Biochemist: How does a binder grip a site where greasy leucine and methionine side chains sit among charged glutamates? It has to cover the first kind without stranding the second away from water.

Structural biologist: That is the problem on this metal-binding protein from Cyanophyceae, where a helical surface lies beside a strand. All the structures and binding changes we discuss are computed predictions, with no laboratory measurement behind them.

Biochemist: The target sequence is: MTHILFVCEACGFSAEQELYEGQPGGTHLLHQLMPLYENWARKSELEIQTVGCLCACDRPCAIALGATSKITYLFGDLPPLESAEALLKLGELYLDSEDGYILPAKLPMVLRNRRYARIPPVPSV

The starting nanobody, our first working design, is: QVQLQESGGGLVQAGGSLRLSCAASGTTSNVIYEGWYRQAPGKQREWVAGILSNGGAYYADFVKGRFTISRDNAKNTVFLQMNSLKPEDTAVYYCNRWETGSSYSRTPWGKGTQVTVSS

The two are predicted to dock like this:
């Protein structure tokens, strides 16, 4: 079963600012994430993939988290310089959840109220 | 299709130095991140160092200041300067390059370059 964290590469830095130090929000998020991910014990279980758009451009920075037979989540309004640790913690919760459901109270603080979609799994046949 | 070629390995005495190179060729998108990895016999491949598209470099804890990653953007080449080498650094060293529009693991691995450090 492949678990994927999708990172929107087209996202601006914030709703108020397209670029920070010449780079968009998605780039900053990836730059914060990669040092943590390379040292992360669960790295082999979760893929990171960039995508051009998650249709959440008015709420940068956006990510999606999905896997076969699990709930798919969309998060937005993620502060790019402050979200990377929380995303890996989210990844751990998601990996350990059989159907992908994560109790709202279990979400890291920076991610609370930033989950914009919960898409039910497509049934396996 | 990006191709990666590692070079610069060899046999060196403990305390010595080597400089590894990773040349990228083929059609490429913008780079997000490039890394060096190593695999010793009977062990899993492990991350050594990474360089971000903005030039920021970071390292695995075991490096302890002995290695330096750098990039020559004009030549699409990434380097690993390895100093104060120890026998436990003996491994095949691989580079990897992650570009926009792809997944972290999609860039094919090259053949690697052997580094052997004698005591």
């Amino acid at each position: 079963m492949t678990h994927i964290l999708f990172v929107c590469e087209a996202c601006g830095f914030s709703a108020e600012q397209e670029l920070y130090e010449g780079q968009p929000g998605g780039t900053h998020l990836l730059h914060q994430l990669m040092p943590l991910y390379e040292n992360w014990a669960r790295k082999s279980e979760l893929e990171i993939q960039t995508v051009g758009c998650l249709c959440a451009c008015d709420r940068p920075c956006a990510i999606a988290l999905g896997a076969t037979s699990k709930i798919t989540y969309l998060f937005g309004d993620l502060p790019p310089l402050e979200s990377a640790e929380a995303l890996l913690k989210l990844g751990e919760l998601y990996l350990d959840s059989e159907d992908g459901y994560i109790l709202p109270a279990k979400l890291p603080m920076v991610l609370r109220n930033r989950r914009y979609a919960r898409i039910p799994p497509v049934p396996s046949v | 299709q990006v191709q990666l070629q590692e070079s610069g390995g060899g046999l060196v005495q403990a305390g010595g130095s080597l400089r590894l190179s990773c040349a990228a060729s083929g059609t490429t998108s913008n780079v997000i991140y490039e890394g060096w990895y190593r695999q010793a016999p009977g062990k899993q491949r492990e991350w050594v160092a990474g360089i971000l598209s903005n030039g920021g470099a970071y390292y695995a804890d075991f490096v302890k200041g002995r290695f330096t990653i750098s990039r020559d953007n004009a030549k699409n080449t990434v380097f690993l300067q390895m100093n104060s080498l120890k026998p436990e650094d003996t491994a095949v060293y691989y580079c990897n390059r992650w570009e926009t529009g792809s997944s972290y693991s999609r860039t094919p691995w090259g053949k690697g370059t052997q580094v052997t450090v004698s005591s």

Numbering runs sequentially along each chain, without an antibody scheme. The first trial changes Leu52 to Met in the binder's CDR2 loop, with Gly101 to Thr, Ser103 to Asn and Tyr104 to His in CDR3. What happens?

Structural biologist: Predicted affinity decreases sharply. Originally, Leu52 rests on target His31 and Met34, Gly101 and Ser103 meet the strand, and Tyr104 bridges strand and helix. The variant cannot be placed reliably, so no single mutation takes the blame.

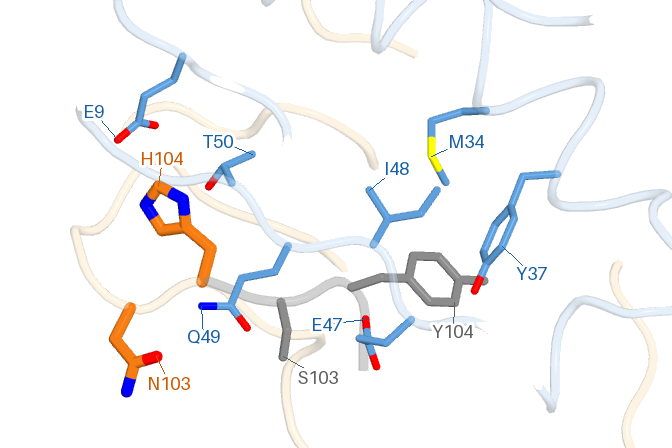
Tyr104 to His and Ser103 to Asn, overlaid on the earlier pose near target Tyr37 and Gln49, with old side chains gray, new ones orange and target residues blue. Each close-up shows one of several predicted models, with close polar atoms joined by dashes; the discussion ignores those that don't recur across predictions.

Biochemist: What about Ile32 to Leu in CDR1, with Glu99 to Asn, Thr100 to His and Ser105 to Tyr in CDR3?

Structural biologist: A large predicted loss. In the working design, Ile32 touches target Leu30, Ser105 hydrogen-bonds to target Glu47, and the other two only graze the surface. Losing the serine's bond may matter, but the new pose is uncertain.

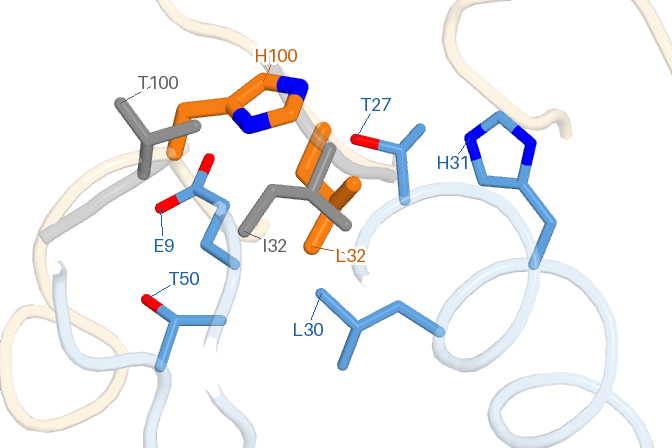
Thr100 to His and Ile32 to Leu, near target Glu9, Leu30 and Thr50.

Biochemist: And Tyr58 to Val in CDR2, plus Ser102 to Tyr, Tyr104 to Trp and Ser105 to His?

Structural biologist: That set is predicted to destabilize the complex greatly. Tyr58 normally lies against target Pro35, while the Ser102 and Tyr104 backbones pair with the target strand. Three larger side chains might disturb that pairing, though there is no dependable pose to show it.

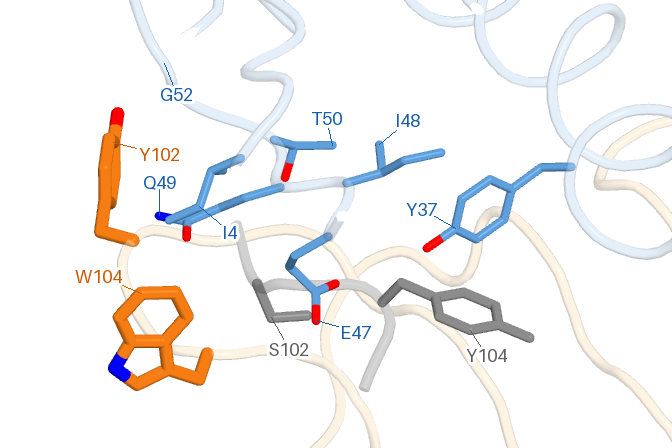
Tyr104 to Trp and Ser102 to Tyr, overlaid on the earlier pose along target Glu47 through Thr50.

Biochemist: Suppose we change only Ile32 to Gln and Tyr58 to Asn?

Structural biologist: Predicted affinity again decreases steeply. Their original target partners, Leu30 and Pro35, are nonpolar, so amides plausibly suit them poorly. The new contacts are unresolved.

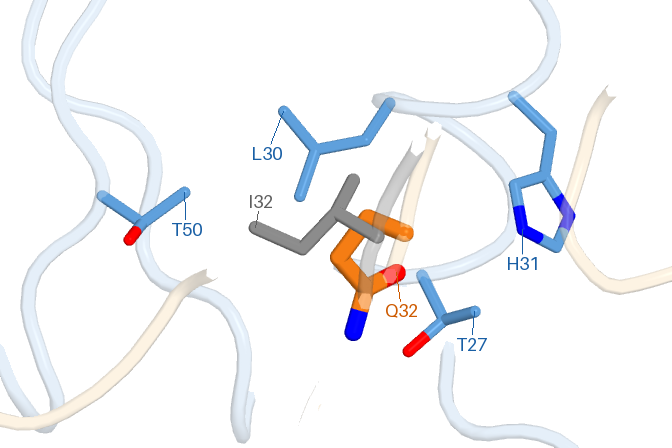
Ile32 to Gln, near target Leu30 and His31.

Biochemist: At the same positions, how do Ile32 to Tyr and Tyr58 to Gln fare?

Structural biologist: They bring another large predicted loss, with no trustworthy placement. Both trials replace the aliphatic chain at target Leu30 and the ring at target Pro35, so I cannot separate those effects.

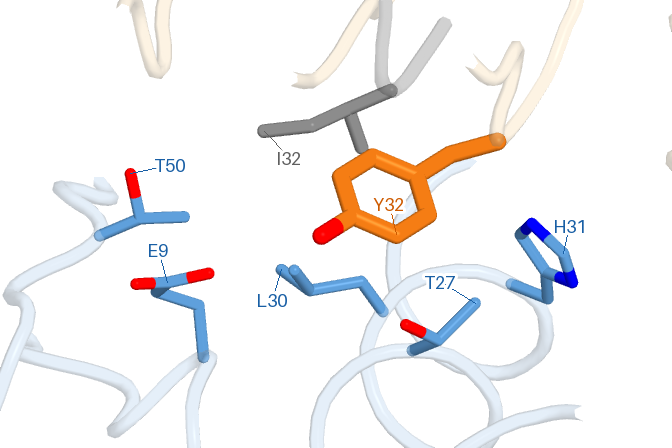
Ile32 to Tyr, near target Thr27, Leu30 and His31.

Biochemist: What does Asn54 to Ser in CDR2 do alone?

Structural biologist: It is predicted to destabilize the complex severely. Asparagine sits against target His31, which the shorter serine hardly reaches. The binder shifts, Trp98 leaves target Leu30, and Gly101 and Ser102 lose backbone bonds to target Thr50. That wider rearrangement may be the real cost.

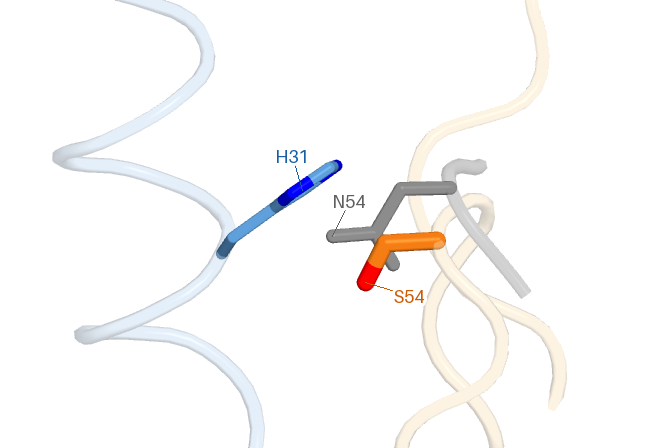
Asn54 to Ser, beside target His31.

Biochemist: How about Ser102 to His with Ser103 to Val?

Structural biologist: The predicted loss is large. Ser102 bonds through its backbone to target Thr50, and Ser103 lies against target Glu47 and Gln49. The replacements may upset this fit, but their placement is too uncertain to tell.

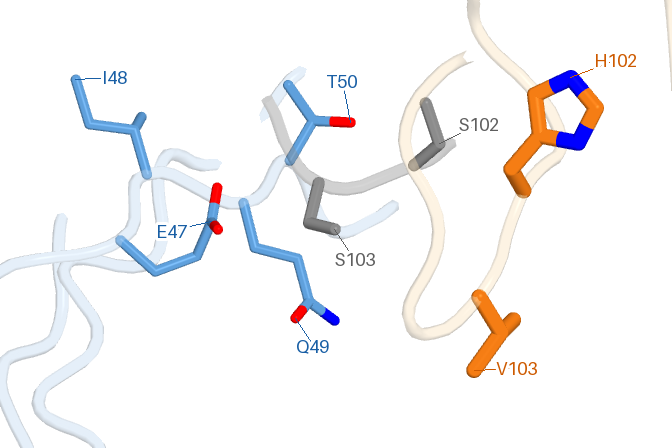
Ser102 to His and Ser103 to Val, overlaid on the earlier pose beside target Glu47 through Thr50.

Biochemist: And Tyr104 to Arg by itself?

Structural biologist: Predicted affinity decreases. Arginine forms a salt bridge with target Glu38 and keeps the backbone bond to Ile48, but gives up tyrosine's packing against target Met34 and Tyr37. Binder Tyr33 and Ser102 also lose hydrogen bonds. Together, these costs seem to outweigh the charge pairing.

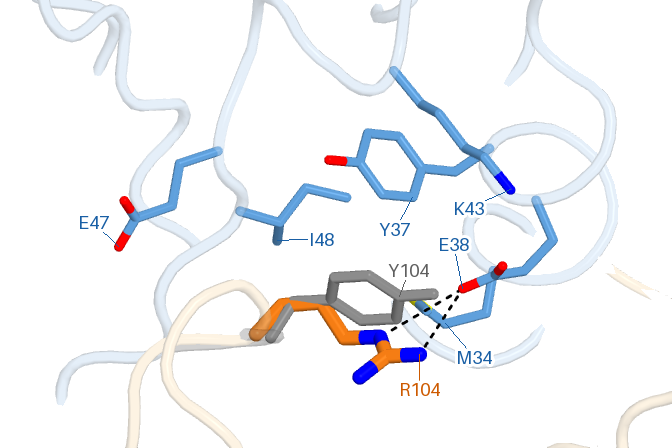
Tyr104 to Arg, among target Met34, Tyr37, Glu38 and Ile48.

Biochemist: What comes of Tyr33 to Trp in CDR1, with Trp98 to Phe, Ser102 to Arg and Ser103 to Arg in CDR3?

Structural biologist: A predicted gain, and this becomes the working design. Trp33 retains tyrosine's contacts with target Met34 and Glu38, hydrogen bond included, and its broader ring reaches Pro35. Phe98 keeps target Met34 and Ile48 but releases Leu30 and Thr50. Arg103 lies against target Ile4 and Gln49, while Arg102 loses the backbone bonds to Thr50. Better helix coverage may help, though no mutation is isolated.

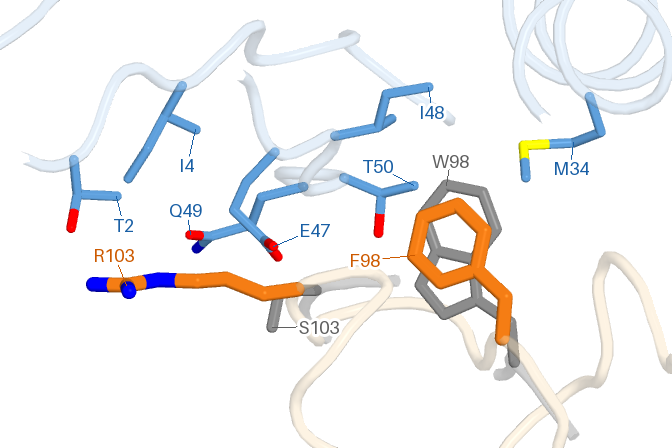
Trp98 to Phe and Ser103 to Arg, near target Ile4, Met34, Ile48 and Gln49.

Biochemist: On that background, what about Ala57 to Thr in CDR2?

Structural biologist: Predicted affinity increases, so the mutation is kept. Neither residue touches the target consistently, and the contacts leave the gain unexplained.

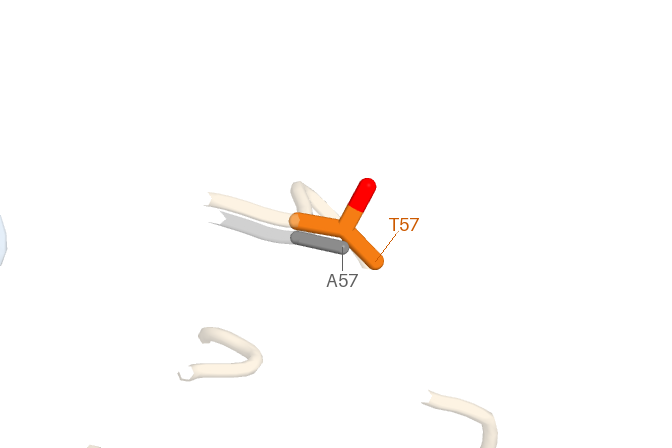
Ala57 to Thr, with no target residue close enough to draw.

Biochemist: What happens with Thr100 to Tyr?

Structural biologist: Predicted affinity is essentially unchanged, and threonine stays. It only brushes target Glu9 and Thr50, whereas tyrosine settles against both and hydrogen-bonds to target Thr27. Extra contacts need not bring a net benefit.

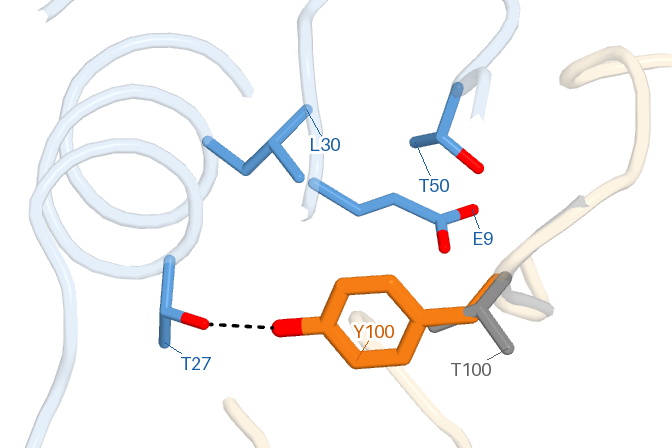
Thr100 to Tyr, near target Glu9, Thr27 and Thr50.

Biochemist: And Thr100 to Pro?

Structural biologist: That is predicted to destabilize the complex. The same faint contacts persist, so they offer no explanation. Proline restricts the backbone and lacks an amide hydrogen, which might strain the loop.

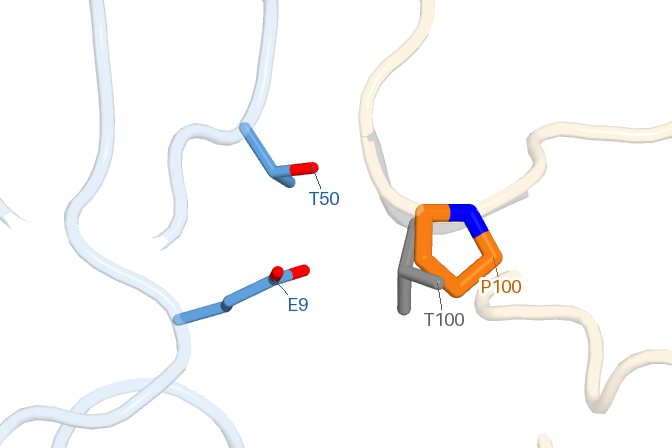
Thr100 to Pro, near target Glu9 and Thr50.

Biochemist: How does Gly101 to Tyr with Tyr104 to Met compare?

Structural biologist: Predicted affinity holds about level, and neither is adopted. Met104 loses tyrosine's helix contacts and its backbone bond to target Ile48. Tyr101 trades a backbone bond to target Thr50 for one to Glu9 and packs there too, while binder Leu52 reaches target Pro35. The changes may offset each other.

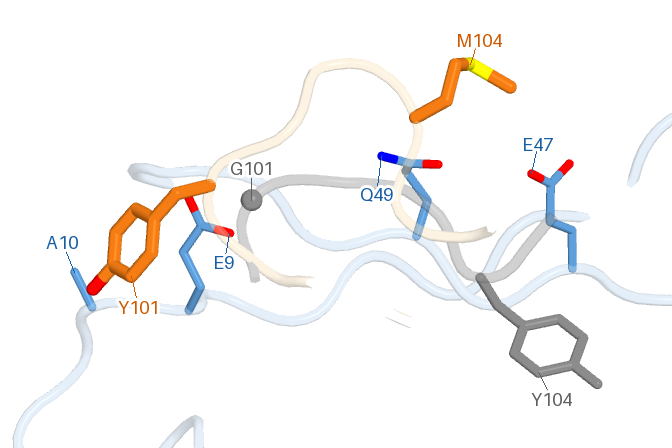
Tyr104 to Met and Gly101 to Tyr, with the old binder overlaid on the new pose near target Glu9, Glu47 and Gln49.

Biochemist: What about Ser29 to Gly in CDR1 and Arg106 to Glu in CDR3?

Structural biologist: The pair is predicted to stabilize the complex and joins the working design. Neither position holds a lasting target contact before or after, yet backbone bonds return between Arg102 and target Thr50, and between Tyr104 and target Glu47. An indirect effect on loop shape is plausible.

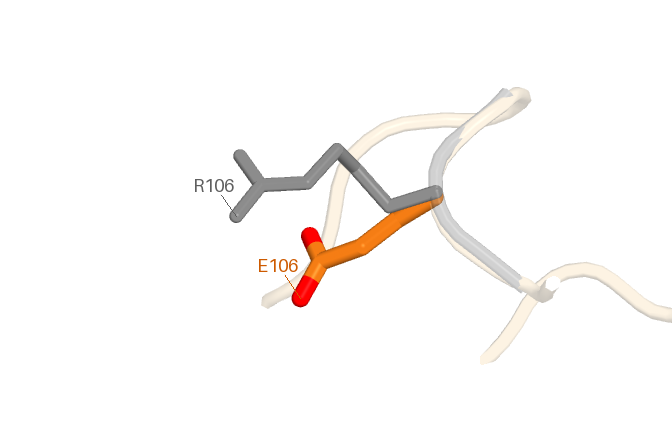
Arg106 to Glu, with no target residue near enough to show.

Biochemist: And Ile32 to Leu, Asn54 to Ser, Arg102 to Lys and Arg103 to Lys?

Structural biologist: There is no appreciable predicted change, so the working design stands. Leu32 still covers target Leu30, and the lysines preserve the strand contacts except a hydrogen bond to Gln49. CDR2 loosens its hold on target His31, while Phe98 and Tyr104 gain strand packing. Ser54, costly alone earlier, is tolerated in this setting.

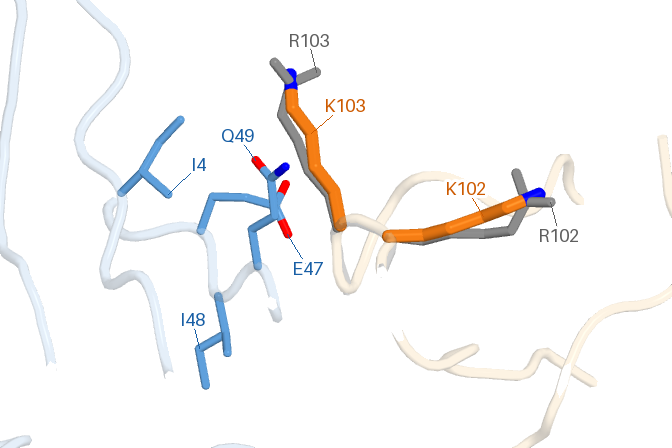
Arg103 to Lys and Arg102 to Lys, near target Ile4, Glu47 and Gln49.

Biochemist: Which design comes out best overall?

Structural biologist: The one carrying Ser29 to Gly, Tyr33 to Trp, Ala57 to Thr, Trp98 to Phe, Ser102 to Arg, Ser103 to Arg and Arg106 to Glu. It shows a large predicted gain over the start, with a confidently modelled interface.

Its sequence is: QVQLQESGGGLVQAGGSLRLSCAASGTTGNVIWEGWYRQAPGKQREWVAGILSNGGTYYADFVKGRFTISRDNAKNTVFLQMNSLKPEDTAVYYCNRFETGRRYSETPWGKGTQVTVSS

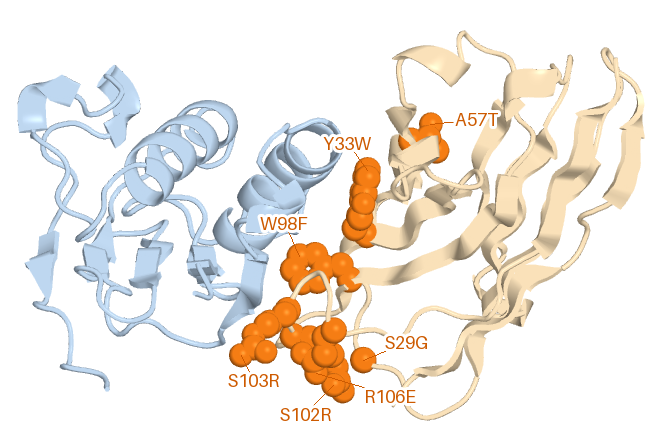
The whole final complex, with the target pale blue, the binder pale orange and side chains that differ from the start as orange spheres.

Biochemist: So what does this target want from a binder?

Structural biologist: The predictions favor nonpolar cover for the helix: an aliphatic residue at binder position 32 against target Leu30, and aromatics at 33, 58 and 98 around target Met34 and Pro35. Binder Trp33, framework Tyr37 and Tyr104 combine rings with hydrogen bonds to target Glu38, while small polar Ser53 and Asn54 meet target His31.

They also favor keeping the backbone of binder residues 101 to 105 along the target strand, with long basic side chains accepted at 102 and 103, and Ser105 bonding to target Glu47. They argue against proline at 100, arginine at 104, and polar replacements at 32 and 58 together. Changes at 54 and 104 call for care, since their predicted cost appears to depend on the rest of the design.